# Nanobody design against a dual specificity protein phosphatase

The target was a dual specificity protein phosphatase family protein from the Terrabacteria group.

Target sequence: MNAVRPWLYIGKYSETLDLIGLQHIGIQAILHLVERVTHPNITVLYLPIEDGVPLAHDLLQQGIDFIKLAYQQQRCLLVACGAGISRSATFAIIALKEIEQCSLWDAYTQVKQQHLDTVPHMALWESLCTHYNEPIPYIKLIRYARIQSSMHKEHP

Starting nanobody (VHH), numbered sequentially along the chain: EVQLVESGGGLVRAGGSLRLSCAASLRGFSLSTLAMGWFRQDPGKEREFVAAISGSGSSTSYPDSVKGRFTISKDNARNAVYLQMNNLKPEDTAVYYCAVGAGYLDTVDAAFYWGQGTQVTVSS

Computed backbone of the complex, before any changes:
């Protein structure tokens, strides 16, 4: 799993099963986007987010509230889906947007820089653009991702 | 910051009713979006889920042991959540805690903030 911030991690479903690994990093809250996994002393929320489908407002708001509560209590947060690519990256972008009060584009680029596997599905991205009233065409993400992949390969 | 203060506990005879209140101070949050709930605890035992209400207020949840007897509600204008407890039984005797979380608040693992509790005692 990758640190986007000292207080925010992106991970895979398999990493949510490893209590020793979670404790070593200091994860104290998990937003589960595939399947709920519970552990002692870790606060959890499961959101039934479907990849490739517009993000329902109620689920988005529940995720925002969970992120803000975890941050306020200084609980290191893991956002996890199956592969750590689309749904979890989407909520990591939301986390930066909400906590750091930056533009949606800045939140995306910072998550992408710290977690190169970041590829939010178009339906999820467009849902964020609508929610925050920041229209950003998906082609801009595709172009940025190609630039980042090229720069990473050229700077070993 | 979130602060929760419970009130309305006391002594009541079996078959009676009580209404618990939880006054919430939700700096940085809106009560209209947060999940709220009630839990209870016997001495030496873990806290037990009693009632939850969604942020919107449109969805409520109860365990079978209290379903049909207890009702949770929210008053967003007063920043308060309530638990109406009817047809009380001696086994309902416990300290009752208000809790806050996001989404679903049907386990202790989902709570971020807790009140200090209010005692409910049901005599036979």
């Amino acid at each position: 799993m990758n640190a986007v911030r000292p207080w925010l991690y992106i991970g895979k479903y398999s990493e949510t099963l490893d209590l020793i690994g979670l404790q070593h990093i200091g994860i104290q809250a998990i937003l589960h986007l595939v399947e709920r996994v519970t552990h002692p002393n870790i606060t959890v929320l499961y959101l039934p987010i479907e990849d490739g489908v517009p993000l329902a407002h109620d689920l988005l708001q529940q995720g925002i509230d969970f992120i803000k509560l975890a941050y306020q209590q200084q609980r290191c947060l893991l956002v996890a889906c199956g592969a750590g690519i689309s749904r979890s990256a989407t909520f990591a972008i939301i986390a930066l947007k909400e906590i750091e009060q930056c533009s949606l584009w800045d939140a995306y680029t910072q998550v992408k820089q710290q977690h190169l596997d970041t590829v939010p599905h178009m339906a999820l991205w467009e849902s964020l653009c609508t929610h925050y009233n920041e229209p950003i065409p998906y082609i801009k993400l595709i172009r940025y991702a190609r630039i980042q992949s090229s720069m990473h390969k050229e700077h070993p | 910051e979130v602060q929760l203060v419970e009130s309305g506990g006391g002594l009541v005879r079996a078959g009676g009713s009580l209404r618990l209140s939880c006054a919430a101070s939700l700096r940085g949050f809106s009560l209209s979006t947060l999940a709220m709930g009630w839990f209870r605890q016997d001495p030496g035992k873990e806290r037990e889920f009693v009632a939850a209400i969604s942020g919107s207020g449109s969805s409520t949840s109860y365990p079978d042991s209290v379903k049909g007897r207890f009702t949770i509600s929210k008053d967003n204008a007063r920043n308060a959540v309530y638990l109406q407890m009817n047809n009380l039984k001696p086994e309902d005797t416990a300290v009752y805690y208000c809790a806050v979380g996001a989404g679903y608040l049907d386990t202790v693992d989902a709570a971020f903030y807790w009140g200090q509790g209010t005692q409910v005692t049901v005599s036979s």

All structures and binding outcomes described here were predicted by computation, and none comes from an experiment.

1. The first trial changed the binder's Thr33 to Phe, Tyr104 to Met and Tyr113 to Arg, and the variant ranked far worse than the starting design. In CDR1, Thr33 had rested against target Gln61 and hydrogen-bonded to Asp65. In CDR3, Tyr113 had lain against target Leu69 and Gln73 and hydrogen-bonded to Gln72, while Tyr104 only grazed Arg36 and Leu45. The variant could not be placed reliably on the target. Phe lacks the hydroxyl of Thr and Arg lacks the ring of Tyr, so either may have contributed.

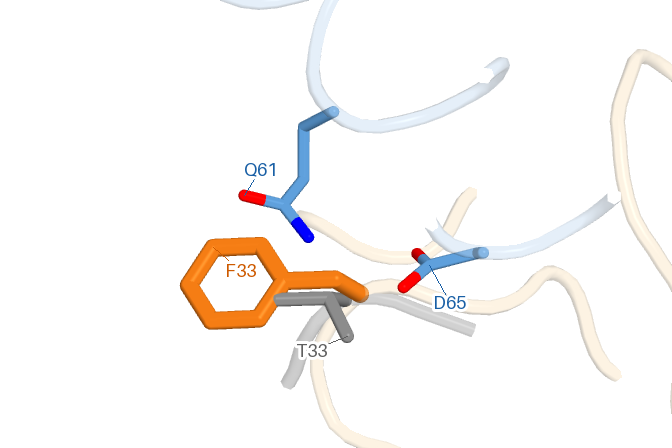
Thr33 to Phe near target Gln61 and Asp65, with the variant laid onto the earlier pose (old side chain gray, new one orange, target residues blue). Throughout, dashed lines are the polar contacts of just the one model drawn; the text counts only contacts that most of the models share.

2. Mutating Gly103 to Ser and Tyr104 to Val in CDR3 gave a much poorer predicted binder than the running best, still the starting design. Gly103 had only brushed target Leu45 and Gln62, and Tyr104's contacts were similarly light, yet no dependable binding mode emerged. Such marginal contacts did not explain the loss, though the loop may have needed the flexibility of glycine or the bulk of tyrosine.

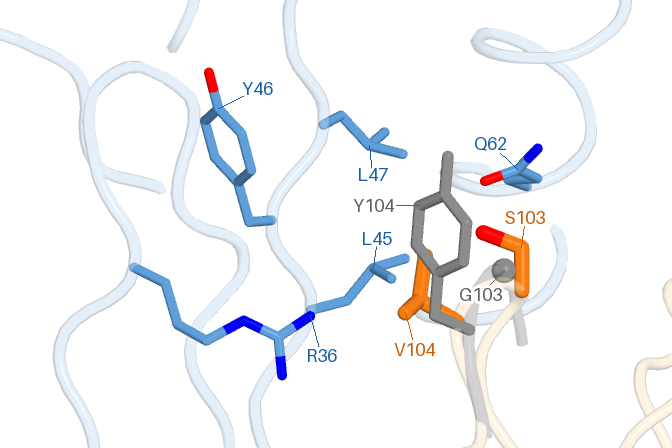
Gly103 to Ser and Tyr104 to Val, overlaid on the earlier pose near target Arg36, Leu45 and Gln62.

3. With Gly28 to Trp in CDR1 and Phe112 to Glu in CDR3, predicted affinity decreased sharply. Gly28 had made only glancing contact with target Lys68, but Phe112 had nestled among target Thr43, Phe66, Leu69, Ala70, Gln73 and Arg75, with its backbone hydrogen-bonded to Gln73. The variant's position was uncertain. A carboxylate is costly to bury in such a largely nonpolar pocket, which made Glu112 the likelier cause, although Trp28 was not tested alone.

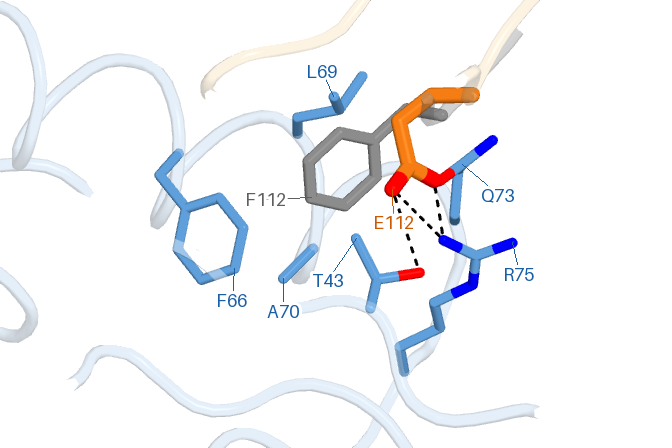
Phe112 to Glu among target Thr43, Phe66, Leu69, Ala70, Gln73 and Arg75.

4. Gly28 to Asn together with Tyr113 to Ser was strongly disfavored by the calculation, and no trustworthy complex was obtained. Serine keeps a hydroxyl, but it was probably too short to reach target Gln72 or cover Leu69 as the tyrosine had. The effect of Asn28, near target Lys68, could not be separated out.

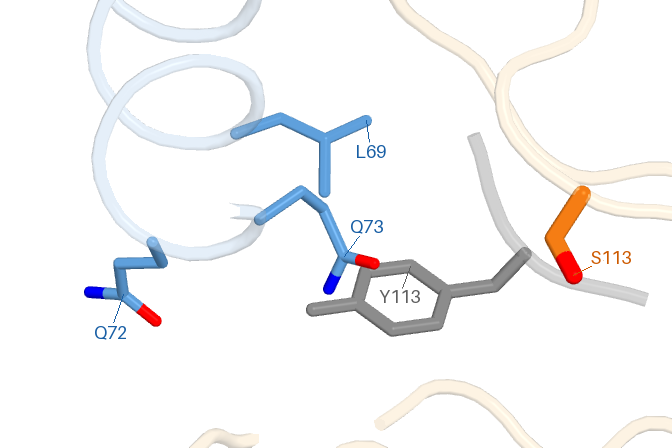
Tyr113 to Ser beside target Leu69, Gln72 and Gln73.

5. A variant combining Gly28 to Thr, Ala102 to Pro and Asp106 to Asn was predicted to bind far more weakly. In CDR3, Ala102 had sat against the target helix at Asp65 and Phe66, whereas Asp106 had only skimmed Arg36. The model found no convincing placement for the variant. Proline restricts the backbone and may have distorted the loop where it met the helix, but the other mutations could have contributed.

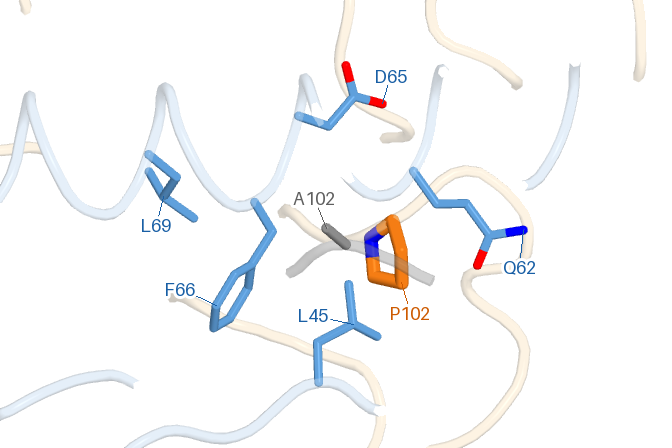
Ala102 to Pro near target Leu45, Gln62, Asp65, Phe66 and Leu69.

6. Changing Val100 to Ile and Tyr113 to Asn, both in CDR3, made the design rank worse. Neither Val100 nor Ile100 touched the target consistently. Asn113 kept only faint contact with target Gln73, giving up the tyrosine's contact with Leu69 and its hydrogen bond to Gln72. CDR1 also changed its grip: Thr33 let go of target Gln61 and Asp65, and Leu34 traded Asp65 for Leu69. This suggested that the mutations had disturbed how both loops sat on the helix.

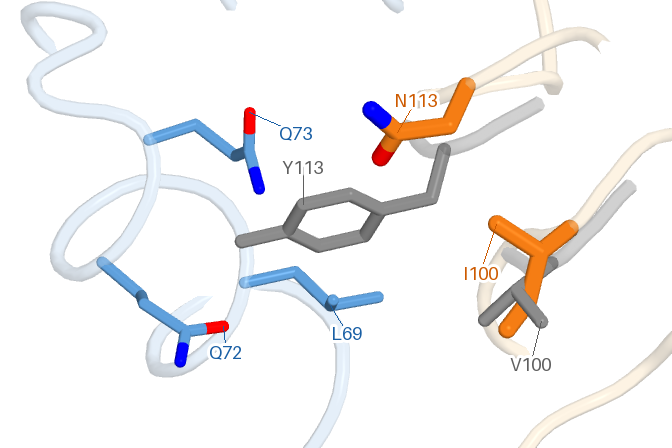
Tyr113 to Asn and Val100 to Ile, with target Leu69, Gln72 and Gln73.

7. Predicted affinity increased with the single CDR3 mutation Ala110 to Asn. The alanine had hardly reached Thr43 and Val44 on a target strand, whereas the asparagine hydrogen-bonded to the backbone of Val44. An amide side chain suits the free backbone groups along a strand, and this bond plausibly accounted for the gain. Elsewhere, the binder's Phe29 gained contact with target Asp65, and Tyr104 settled against Arg36 and hydrogen-bonded to it, although Phe112 lost its backbone bond to Gln73. The variant became the running best.

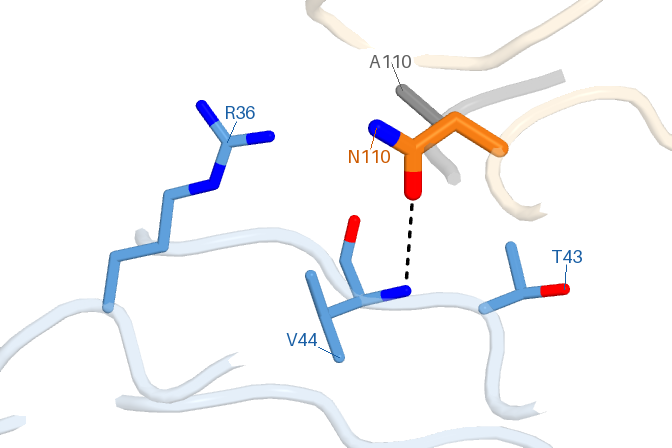
Ala110 to Asn beside target Arg36, Thr43 and Val44.

8. Ser30 to Lys and Ala35 to Ser in CDR1, with Ala102 to Val, produced a better predicted binder than the running best. Positions 30 and 35 had no lasting target contact before or after. Val102 kept the alanine's contacts with target Asp65 and Phe66 and extended to Leu45 and Gln62, so the branched side chain probably filled the space between helix and strand more fully. Tyr113 added a hydrogen bond to target Gln73, while Tyr104 lost contact with Leu45 and its bonds to Arg36 and the Tyr46 backbone. Val102 offered the most direct explanation, but it was not isolated. All three mutations were carried forward.

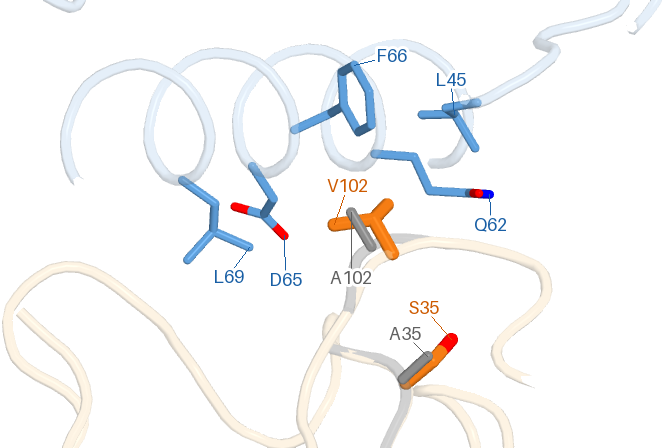
Ala102 to Val and Ala35 to Ser, with target Leu45, Gln62, Asp65, Phe66 and Leu69.

9. Introducing Gly28 to Ser, Phe112 to Leu and Tyr113 to Ser left the design ranked far below the running best, with its binding geometry unresolved. By now the Gly28 backbone had been hydrogen-bonded to target Lys68, and the neighboring aromatics at 112 and 113 had both covered Leu69 and Gln73. Leucine preserves hydrophobicity but not the flat ring, and removing both rings probably left too little surface against the helix.

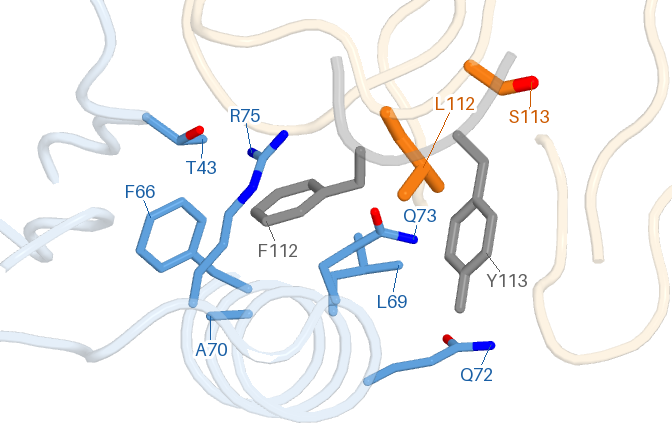
Phe112 to Leu and Tyr113 to Ser, with target Phe66, Leu69, Gln72, Gln73 and Arg75.

10. Asp109 to Leu, made alone in CDR3, was predicted to bind much more weakly. Asp109 had lain against target Asn41 and hydrogen-bonded to that residue's backbone, while its own backbone bonded to Thr43. Leu109 made no persistent contact, and neighboring Asn110 lost its bond to target Val44. A new contact between the binder's Asp106 and target Leu45 did not compensate. The aspartate appeared to fasten this stretch of the loop through polar interactions that leucine could not supply.

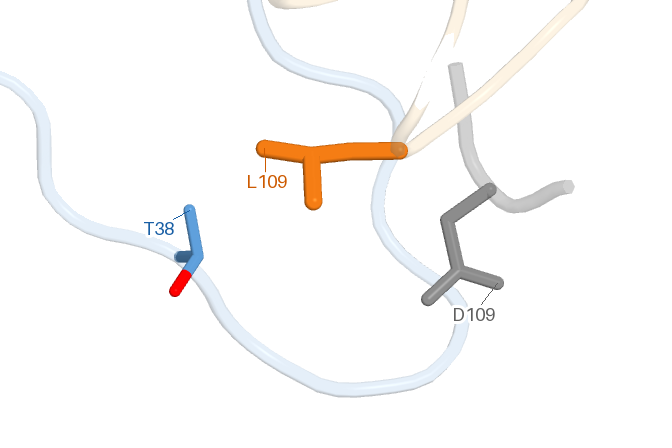
Asp109 to Leu near target Thr38, with the old binder laid onto the new pose.

11. The calculation heavily disfavored the combination of Thr33 to Ala, Val102 to Ala and Asp109 to Thr, and gave it no well-defined position. The mutations removed the hydroxyl that could bond to target Asp65, the extra bulk that had reached Leu45 and Gln62, and the carboxylate beside Asn41. Ala102 had been compatible with a modelled complex in earlier designs, so that reversion alone seemed unlikely to explain the result.

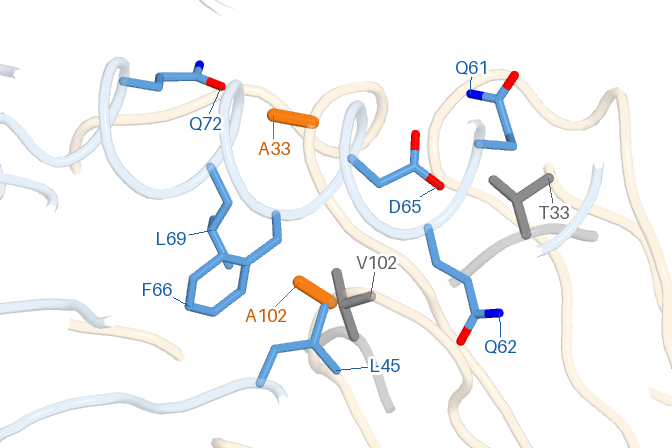
Val102 to Ala and Thr33 to Ala, with target Leu45, Gln61, Gln62, Asp65 and Phe66.

12. Phe112 to Asn on its own yielded a far poorer predicted binder, which could no longer be located on the target with confidence. A small polar amide was presumably unable to fill the pocket around target Phe66, Leu69 and Ala70. Because nothing else changed, this trial tied the loss directly to position 112.

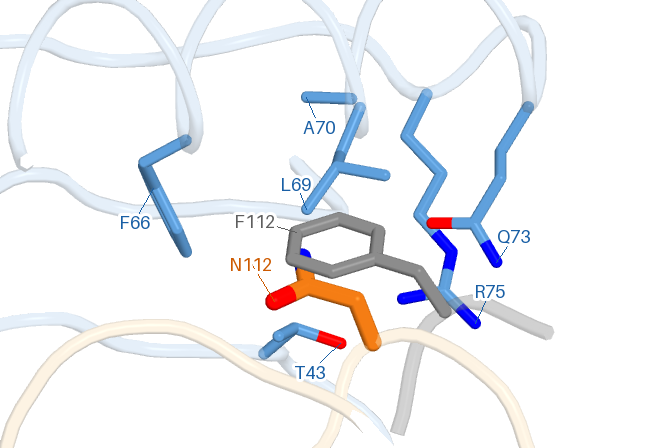
Phe112 to Asn among target Thr43, Phe66, Leu69, Ala70, Gln73 and Arg75.

13. With Gly28 to Glu and Leu31 to Phe in CDR1, the nanobody was predicted to bind more tightly. Glu28 kept the backbone hydrogen bond to target Lys68, and position 31 made no regular target contact as either residue. The contacts therefore did not explain the gain. General attraction between glutamate and lysine, or better support of the loop by Phe31, remained conjecture. Both mutations joined the running best.

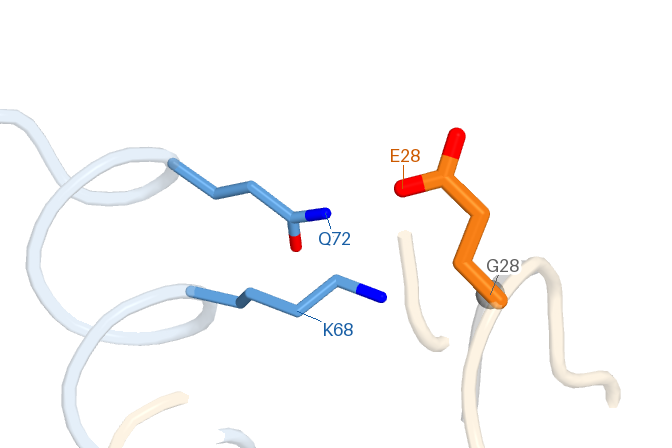
Gly28 to Glu near target Lys68 and Gln72.

14. Predicted affinity decreased greatly after Glu28 to Thr, Ser35 to Ala and Asn110 to Gly. Thr28 hydrogen-bonded to target Gln72 in place of the backbone bond to Lys68, and position 35 still had no stable contact. Gly110 merely brushed target Thr43, having no side chain to bond to Val44. That loss agreed with the benefit of Asn110 in trial 7, though the CDR1 mutations may have shared responsibility.

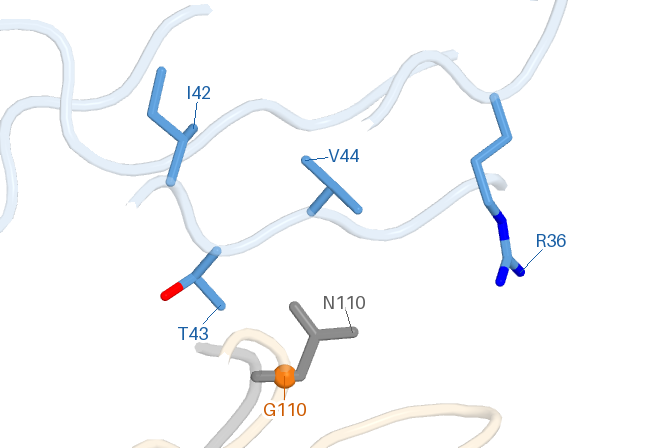
Asn110 to Gly near target Arg36, Ile42, Thr43 and Val44.

15. The variant with Thr33 to Ser, Asp106 to Trp and Phe112 to Asp ranked much worse, and no reliable complex was predicted. Ser33 retained a hydroxyl that might have bonded to target Asp65, and Trp106 added bulk where there had been only slight contact with Arg36. Asp112 replaced the pocket-filling ring with a short, charged group, which, judging from trial 12, may have been sufficient to cause the loss.

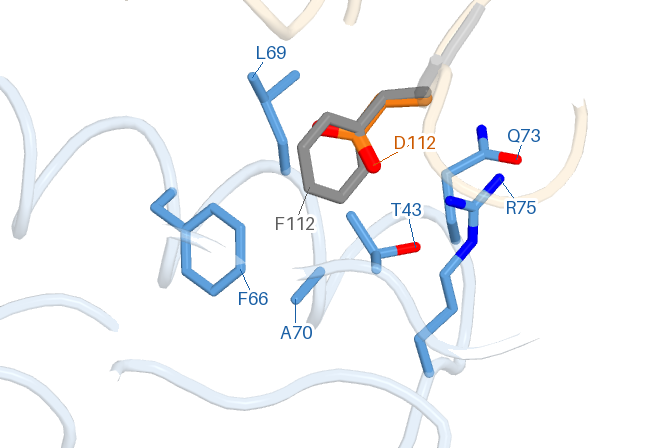
Phe112 to Asp, overlaid on the earlier pose among target Thr43, Phe66, Leu69, Ala70, Gln73 and Arg75.

16. Phe29 to Val and Met36 to Leu in CDR1, plus Ala111 to Arg in CDR3, gave a design predicted to bind far more weakly, with no settled orientation. Phe29 had spread across target Asp65, Lys68, Leu69 and Gln72, a stretch of helix that valine was probably too small to cover. The Ala111 backbone had hydrogen-bonded to target Arg75, so Arg111 may have brought like charges together. Met36 had made no consistent target contact.

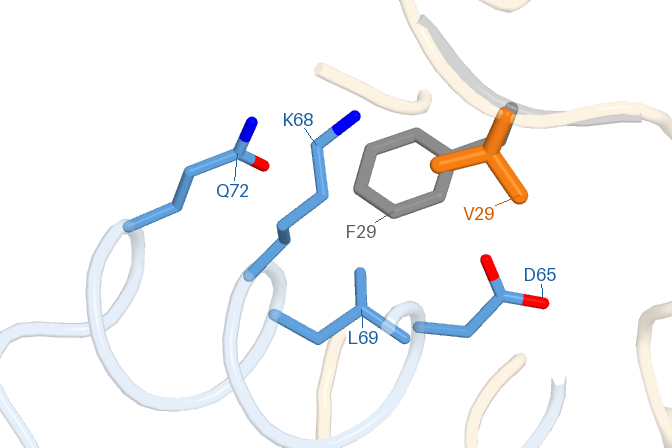
Phe29 to Val, overlaid on the earlier pose beside target Asp65, Lys68, Leu69 and Gln72.

17. Thr33 to Asn, Val102 to Met and Ala111 to Thr together made a much poorer predicted binder. Asn33 still hydrogen-bonded to target Asp65 but leaned on Gln62 instead of Gln61. Met102 kept the valine's contacts and added Leu69, and Thr111 kept the backbone bond to Arg75. However, the nanobody shifted on the target, and its Leu34 lost contact with Asp65. The larger side chains may have pushed it out of its earlier fit, so an added contact was no guarantee of a better rank.

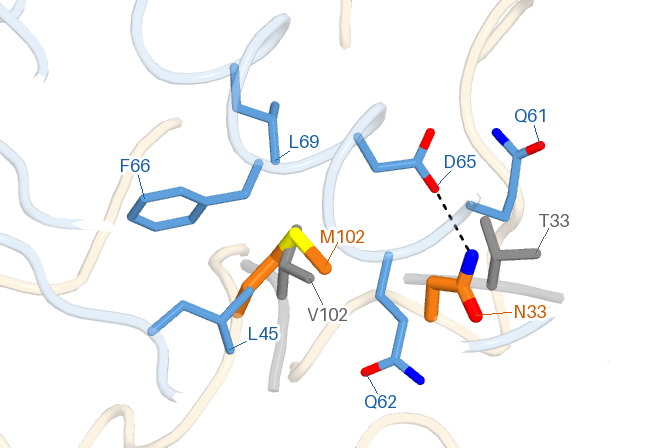
Val102 to Met and Thr33 to Asn, with target Leu45, Gln61, Gln62, Asp65, Phe66 and Leu69.

The best design overall was the one from trial 13. It ranked far better than the starting nanobody, had a confidently predicted interface, and carried Gly28 to Glu, Ser30 to Lys, Leu31 to Phe, Ala35 to Ser, Ala102 to Val and Ala110 to Asn.

Final sequence: EVQLVESGGGLVRAGGSLRLSCAASLREFKFSTLSMGWFRQDPGKEREFVAAISGSGSSTSYPDSVKGRFTISKDNARNAVYLQMNNLKPEDTAVYYCAVGVGYLDTVDNAFYWGQGTQVTVSS

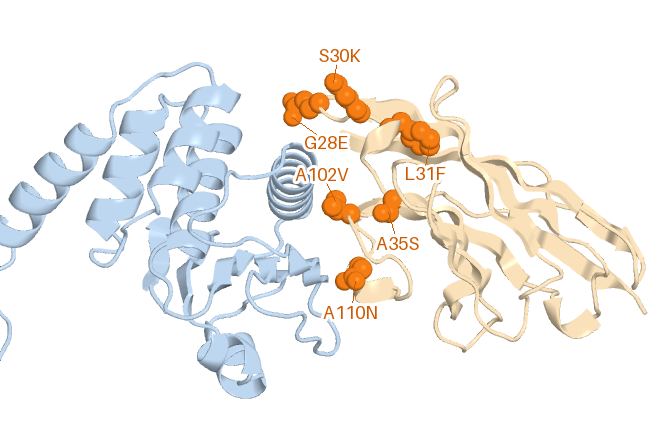
The whole final complex, with the target pale blue, the binder pale orange and the side chains that differ from the start as orange spheres.

The predictions favored a binder that covered the target helix from Gln61 to Gln73 with nonpolar side chains and hydrogen-bonded to the nearby Asn41 to Val44 segment. Single mutations gave the firmest evidence, supporting Phe112 in the pocket around target Phe66, Leu69 and Ala70, Asp109 against Asn41, and Asn110 reaching the Val44 backbone. Combined mutations suggested keeping aromatic rings at binder positions 29 and 113, a small hydrogen-bonding Thr33 at target Asp65, a compact hydrophobic Val102 between Leu45 and Phe66, and a small Ala111 beside Arg75. Glu28, Lys30, Phe31 and Ser35 came with predicted gains, but their individual roles remained unclear.

The calculations argued most clearly against a polar or charged residue at binder position 112 and against leucine at 109. With less certainty, they disfavored losing the rings at 29 and 113, placing proline or methionine at 102, and replacing Gly103 and Tyr104 together.